Mutating a nanobody against a response regulatory domain

The target, a response regulatory domain-containing protein from Hyphomicrobiales, has the sequence: MPRILVVDDEPLISMMVEDWLTELGCEVVGPVRSVADGIEFATAAALDGAILDIRLGDGDSYPLARALLSRGIPFAFATGQGDGGLEADFENQLILMKPFDFASVQDVVGKLLASQVTP

The starting binder, a nanobody numbered sequentially along its chain, is: EVQLVESGGGLVQPGGSLRLSCTTSTSKVFIIEMGWYRQAPGKQRELVASITFDGDTNYADSMKGRFTISRDNARNTVFLEMNNLTTEDTAVYYCNAVLVLRRGETYDYWGQGTQVTVSS

The site combines a C-terminal helix, including target Gln106 to Val117, with neighbouring Glu23 and Leu24 and loops bearing Met1 and Asp48. The binder's CDR1 and CDR2 lie against the helix, while CDR3 reaches the loops. All structures and changes in binding described here are computed, and none is measured. Each mutant is built from and compared with the running best, initially the starting binder.

With Glu33Ile/Arg102Pro applied, binding to the target is presumably reduced. Binder Glu33 has no lasting contact, but Arg102 in CDR3 forms a salt bridge with target Asp48, while lying near the like-charged Arg3. Proline cannot supply that charge and restricts the backbone, which may matter, although the mutant has no reliable pose to examine.

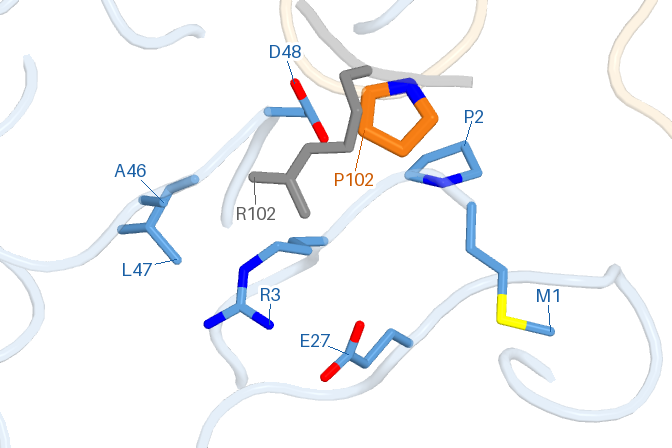
Arg102Pro near target Met1, Arg3 and Asp48, with the old side chain gray, the new one orange and target residues blue. Throughout, dashed lines are the polar contacts of just the one model drawn; some don't hold up in repeat predictions, and the text doesn't count them.

Applied to this binder, Leu99Arg/Leu101Ile is predicted to be beneficial for binding. In CDR3, position 99 has no stable target contact before or after, and Ile101 keeps the backbone hydrogen bond that Leu101 makes with target Met1. Binder Arg103 and Thr106 lose packing against target Ile73 and Val117, respectively, so the contacts do not explain the gain. This mutant becomes the running best.

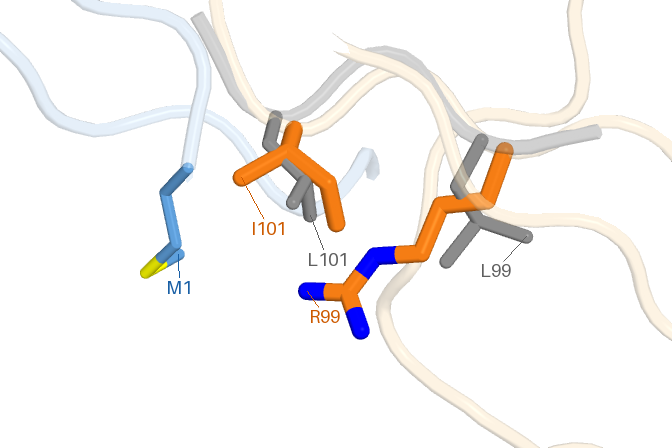
Leu101Ile and Leu99Arg, shown with target Met1.

The likely effect of Val29Lys/Ile32Leu is that binding gets weaker. In CDR1, Val29 only grazes target Leu24 and Gly25, whereas Ile32 rests on Gly110, Leu113 and Ala114. The mutant cannot be placed with confidence; either the added charge or leucine's different branching could disturb this largely nonpolar contact.

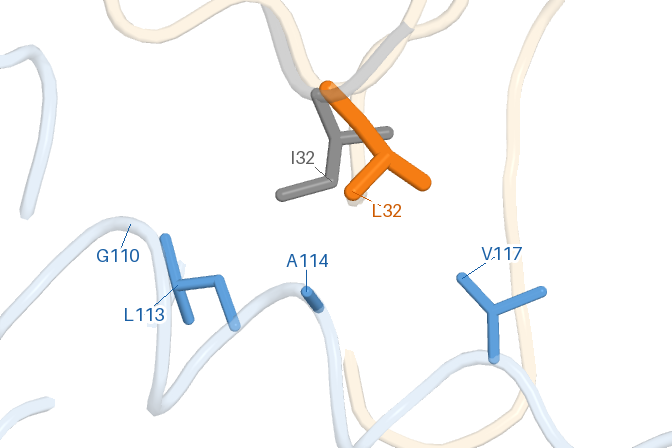
Ile32Leu beside target Gly110, Leu113, Ala114 and Val117.

The Asp54Glu/Arg103His variant's engagement with the target likely fades sharply. Binder Asp54 in CDR2 merely brushes target Lys111 and Ala114. Arg103 does more, lying against target Asp48 and hydrogen bonding to it through its own backbone, and also bonding to the backbone of Gly72. Shorter, mostly neutral histidine may not span these partners, though the mutant's pose is uncertain.

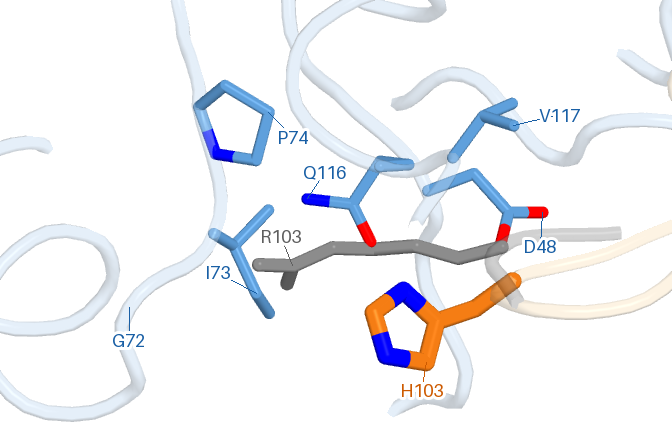
Arg103His among target Asp48, Gly72, Ile73 and Gln116.

With Lys28Leu/Phe53Gln applied, binding is presumably much reduced, and no dependable pose emerges. Binder Lys28 in CDR1 forms a salt bridge with target Glu23, and Phe53 in CDR2 covers Gln106, Asp107 and Gly110. Glycine leaves the helix backbone exposed, a good seat for a flat ring. The mutant gives up both charge and ring, and either loss could be responsible.

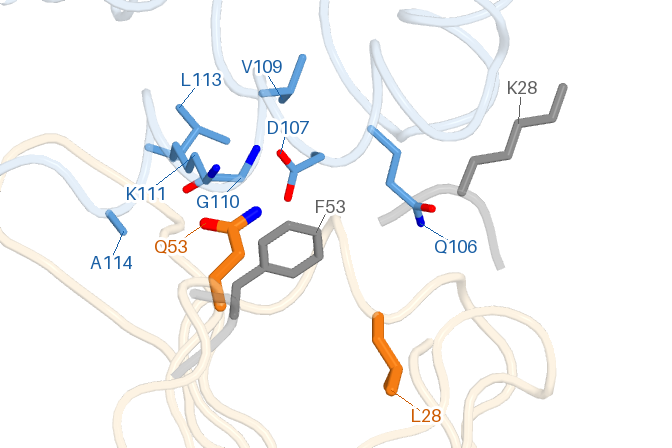
Phe53Gln and Lys28Leu, laid onto the earlier design's pose, with target Gln106, Asp107 and Gly110.

Phe53His/Ile101Tyr is predicted to be strongly detrimental to binding. Histidine offers target Gly110 a smaller, more polar ring, while tyrosine adds bulk where binder Ile101 pairs with the backbone of target Met1. With the mutant's placement unresolved, neither contact can be followed.

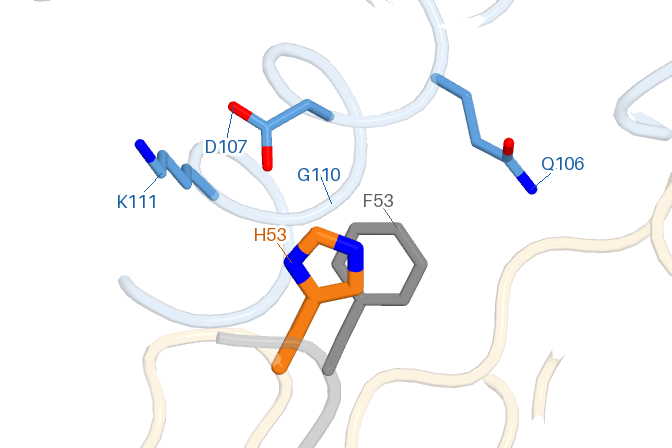
Phe53His beside target Gln106, Asp107, Gly110 and Lys111.

The likely effect of Val29Ile/Phe30Ile/Val100Leu is that binding gets much stronger. Position 29 stays peripheral. Binder Ile30 retains the contacts of Phe30 with target Leu24, Gly110 and Leu113, exchanges Val109 for Gln106, and makes a backbone hydrogen bond with Leu24. Position 100 moves from target Pro2 to Leu113.

Elsewhere, binder Lys28 gains target Phe102, Ile32 gains Val117, and Phe53 trades Gln106 for Lys111, while Arg102 loses its packing against Arg3 and Asp48. The aliphatic side chains plausibly fit more closely around target Leu113, but no single mutation can take the credit. All three are carried forward.

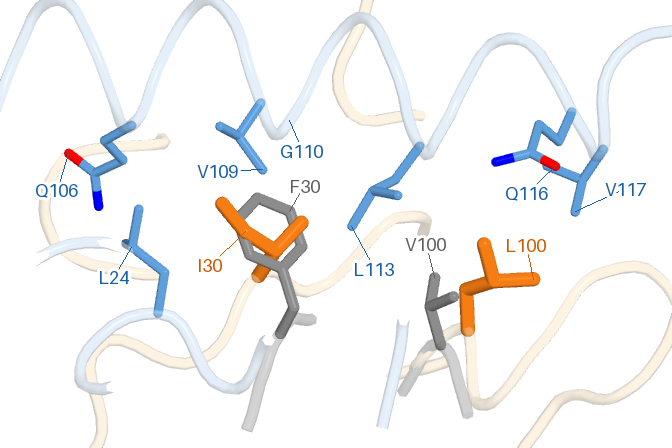
Phe30Ile and Val100Leu with target Leu24, Gly110, Leu113 and Val117.

The Lys28His/Phe53Tyr variant's engagement with the target likely fades. Binder His28 keeps target Phe102 but loses Glu23, which the longer, positive lysine suits better. Tyr53 still covers target Gly110 and Lys111, giving up Asp107 and adding a hydrogen bond to the Gln106 backbone. That bond is apparently not enough to offset the losses.

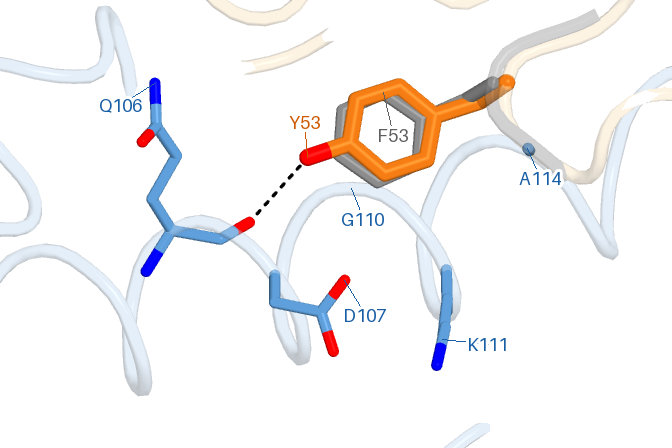
Phe53Tyr beside target Gln106, Asp107, Gly110 and Lys111.

With Phe53Lys/Leu100Ala applied, binding is presumably greatly reduced. Lysine replaces the ring over target Asp107, Gly110 and Lys111 with a flexible, charged chain, and alanine is probably too short to reach target Leu113 as Leu100 does. Two nonpolar contacts are thus at risk, and the mutant has no convincing pose.

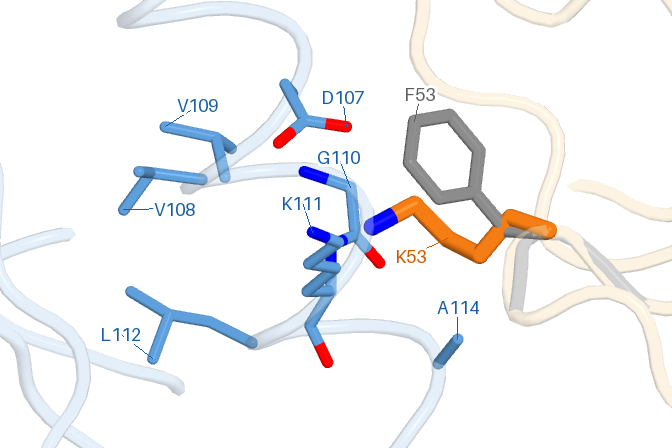
Phe53Lys, laid onto the earlier design's pose, with target Asp107, Gly110 and Lys111.

Applied to the running best, Phe53Leu/Leu100Val is predicted to be highly detrimental. Val100 still meets target Leu113, but Leu53 keeps only Gly110 of the ring's three partners. CDR1 also rearranges: the backbones of binder Ser27 and Ile29 bond to target Gln106, while Ile30 gains Val109 but loses Gln106, Gly110 and its hydrogen bond to Leu24. Hydrophobicity alone seems insufficient at these two positions, and shape probably matters too.

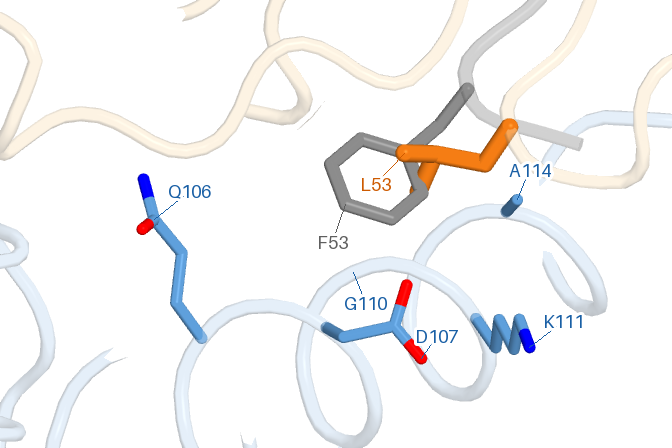
Phe53Leu beside target Asp107, Gly110 and Lys111.

The likely effect of Ile32Met/Phe53Asn/Arg103Trp is that binding gets far weaker. Flexible methionine replaces the isoleucine against target Leu113, Ala114 and Val117, small polar asparagine replaces the ring over Gly110, and bulky tryptophan removes the positive charge beside Asp48. No trustworthy pose results, and the three effects cannot be separated.

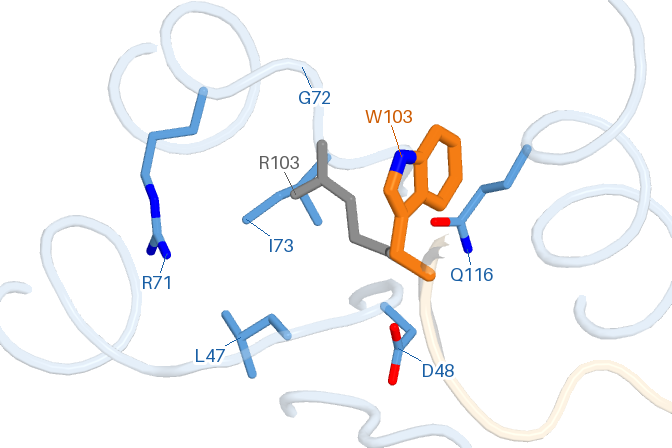
Arg103Trp, laid onto the earlier design's pose, with target Asp48, Gly72, Ile73 and Gln116.

The Phe53Thr/Leu100Met variant's engagement likely falls steeply, and its position on the target is unclear. Methionine preserves the nonpolar character of the residue facing target Leu113, but threonine probably covers little of the surface from Asp107 to Lys111 that binder Phe53 occupies.

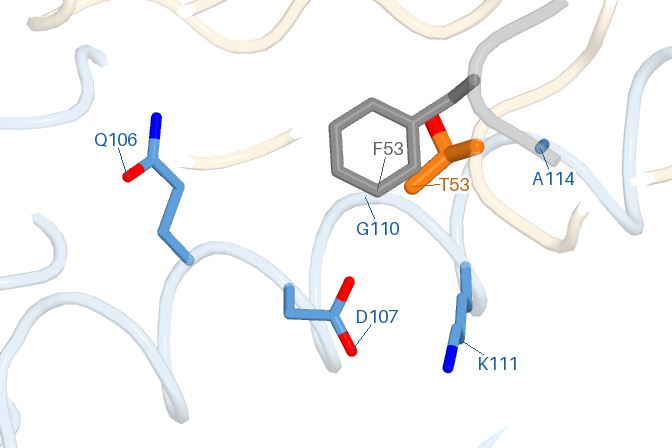
Phe53Thr near target Asp107, Gly110 and Lys111.

With Phe53Pro/Arg103Met applied, binding is presumably much reduced. Proline removes the aromatic contact with target Gly110 and may bend CDR2. Methionine keeps much of arginine's length beside target Asp48, but not its charge or side-chain hydrogen bond donors. These remain inferences, since the complex is not modelled reliably.

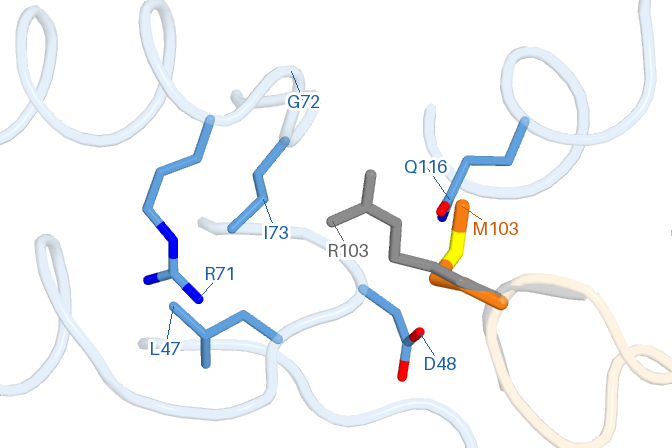
Arg103Met, laid onto the earlier design's pose, with target Asp48, Gly72 and Gln116.

Ile29Val/Ile32Leu/Thr106Asn is predicted to be very detrimental to binding. Binder Val29 settles against target Leu24, which Ile29 only skims, and Leu32 keeps Leu113, Ala114 and Val117. Asn106 loses threonine's faint contact with target Val117, while binder Ile30 and Arg103 lose packing against target Gln106 and Asp48, respectively. These modest shifts do not readily explain so large a decline.

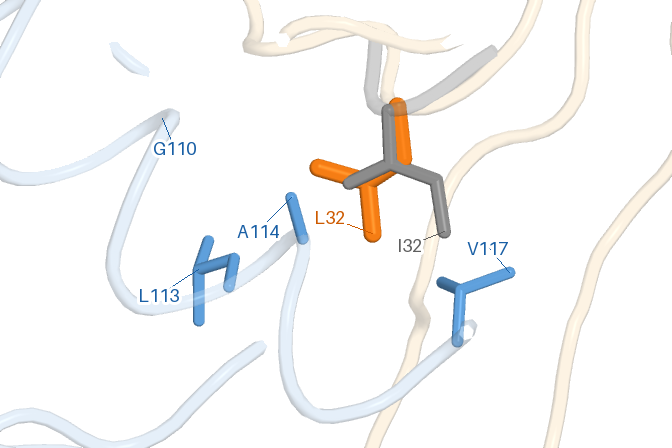
Ile32Leu with target Leu113, Ala114 and Val117.

The likely effect of Ile32Val/Asp54Pro is that binding gets stronger. Binder Val32 reaches the same target Leu113, Ala114 and Val117 with a smaller side chain that is still beta-branched. Pro54 rests against target Ala114, which Asp54 hardly reaches, and binder Arg103 gains a hydrogen bond to target Gln116. Proline plausibly suits alanine's methyl group better than a carboxylate does, and may stiffen CDR2. The pair joins the running best.

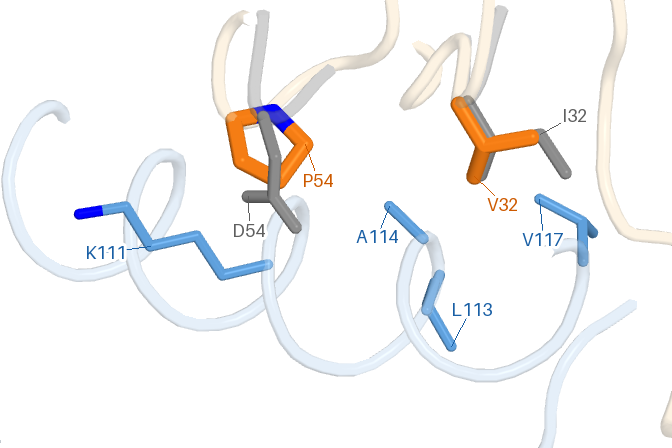
Ile32Val and Asp54Pro with target Lys111, Leu113, Ala114 and Val117.

The Lys28Gly/Ile30Ser variant's engagement with the target likely fades markedly. Glycine removes the side chain lying against target Glu23 and Phe102. Serine could in principle keep the backbone bond to Leu24, but can hardly fill the space Ile30 occupies among Leu24, Gln106, Gly110 and Leu113. The mutant finds no well-defined pose.

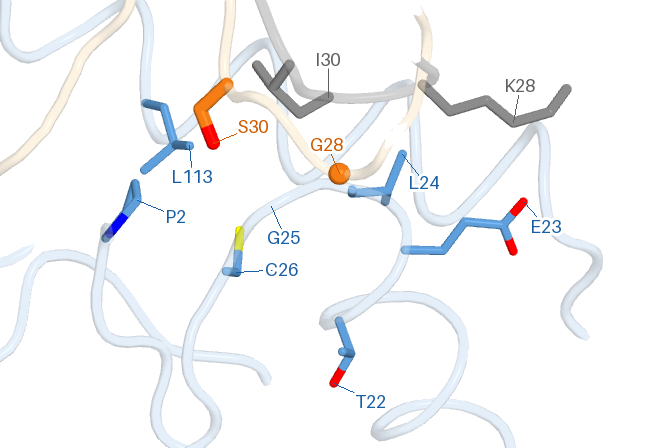
Ile30Ser and Lys28Gly, laid onto the earlier design's pose, with target Glu23, Leu24 and Leu113.

With Leu100Val/Ile101Tyr applied, binding is presumably reduced. In the running best, Leu100 lies against target Leu113, Gln116 and Val117, which the shorter valine only grazes. Tyr101 contacts target Met1 but loses the backbone hydrogen bond. Binder Arg102 regains target Arg3, a like charge, and Arg103 loses its bond to Gln116, suggesting a looser CDR3.

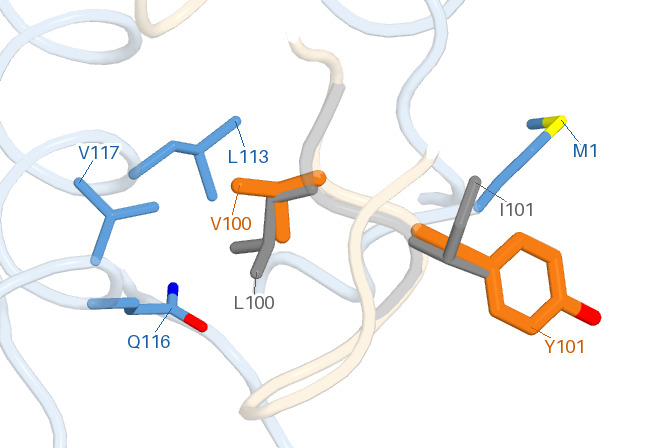
Leu100Val and Ile101Tyr with target Met1, Leu113, Gln116 and Val117.

The best design overall carries Val29Ile/Phe30Ile/Ile32Val/Asp54Pro/Leu99Arg/Val100Leu/Leu101Ile. It has a confidently modelled interface and is predicted to bind far better than the starting binder. Its sequence is: EVQLVESGGGLVQPGGSLRLSCTTSTSKIIIVEMGWYRQAPGKQRELVASITFPGDTNYADSMKGRFTISRDNARNTVFLEMNNLTTEDTAVYYCNAVRLIRRGETYDYWGQGTQVTVSS

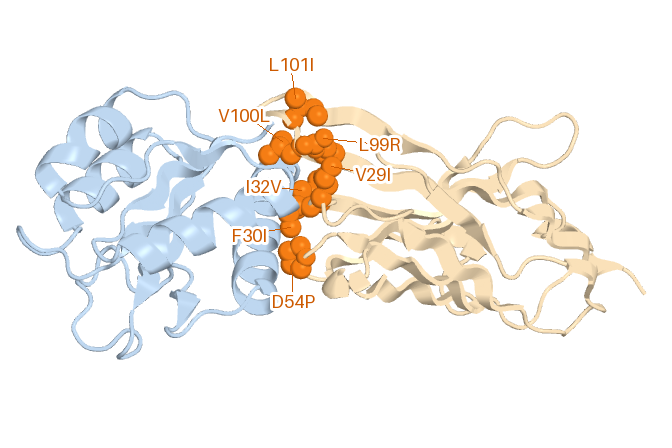
The whole final complex, with the target pale blue, the binder pale orange and side chains that differ from the start as orange spheres.

The predictions favor a nonpolar core against the target's C-terminal helix, although no mutation is tested alone. Binder Ile30, Val32 and Leu100 surround target Leu113, Phe53 covers Gly110, and Pro54 meets Ala114. Beta-branched aliphatic residues appear to suit positions 30 and 32, leucine position 100, and phenylalanine position 53, where every replacement belongs to a mutant with weaker predicted binding.

Around this core, the predictions favor long, positive side chains, with Lys28 beside target Glu23 and Phe102, and Arg103 beside Asp48 and Gln116. Hydrogen bonds involving the backbone complete the interface, linking binder Ile30 to target Leu24, Asn73 to Gln106, Arg99 to Gly25 and Ile101 to Met1. The changes to avoid, on this evidence, are removing those two charges, replacing the ring at 53, shortening the side chains at 30 or 100, and placing leucine or methionine at 32 or tyrosine at 101.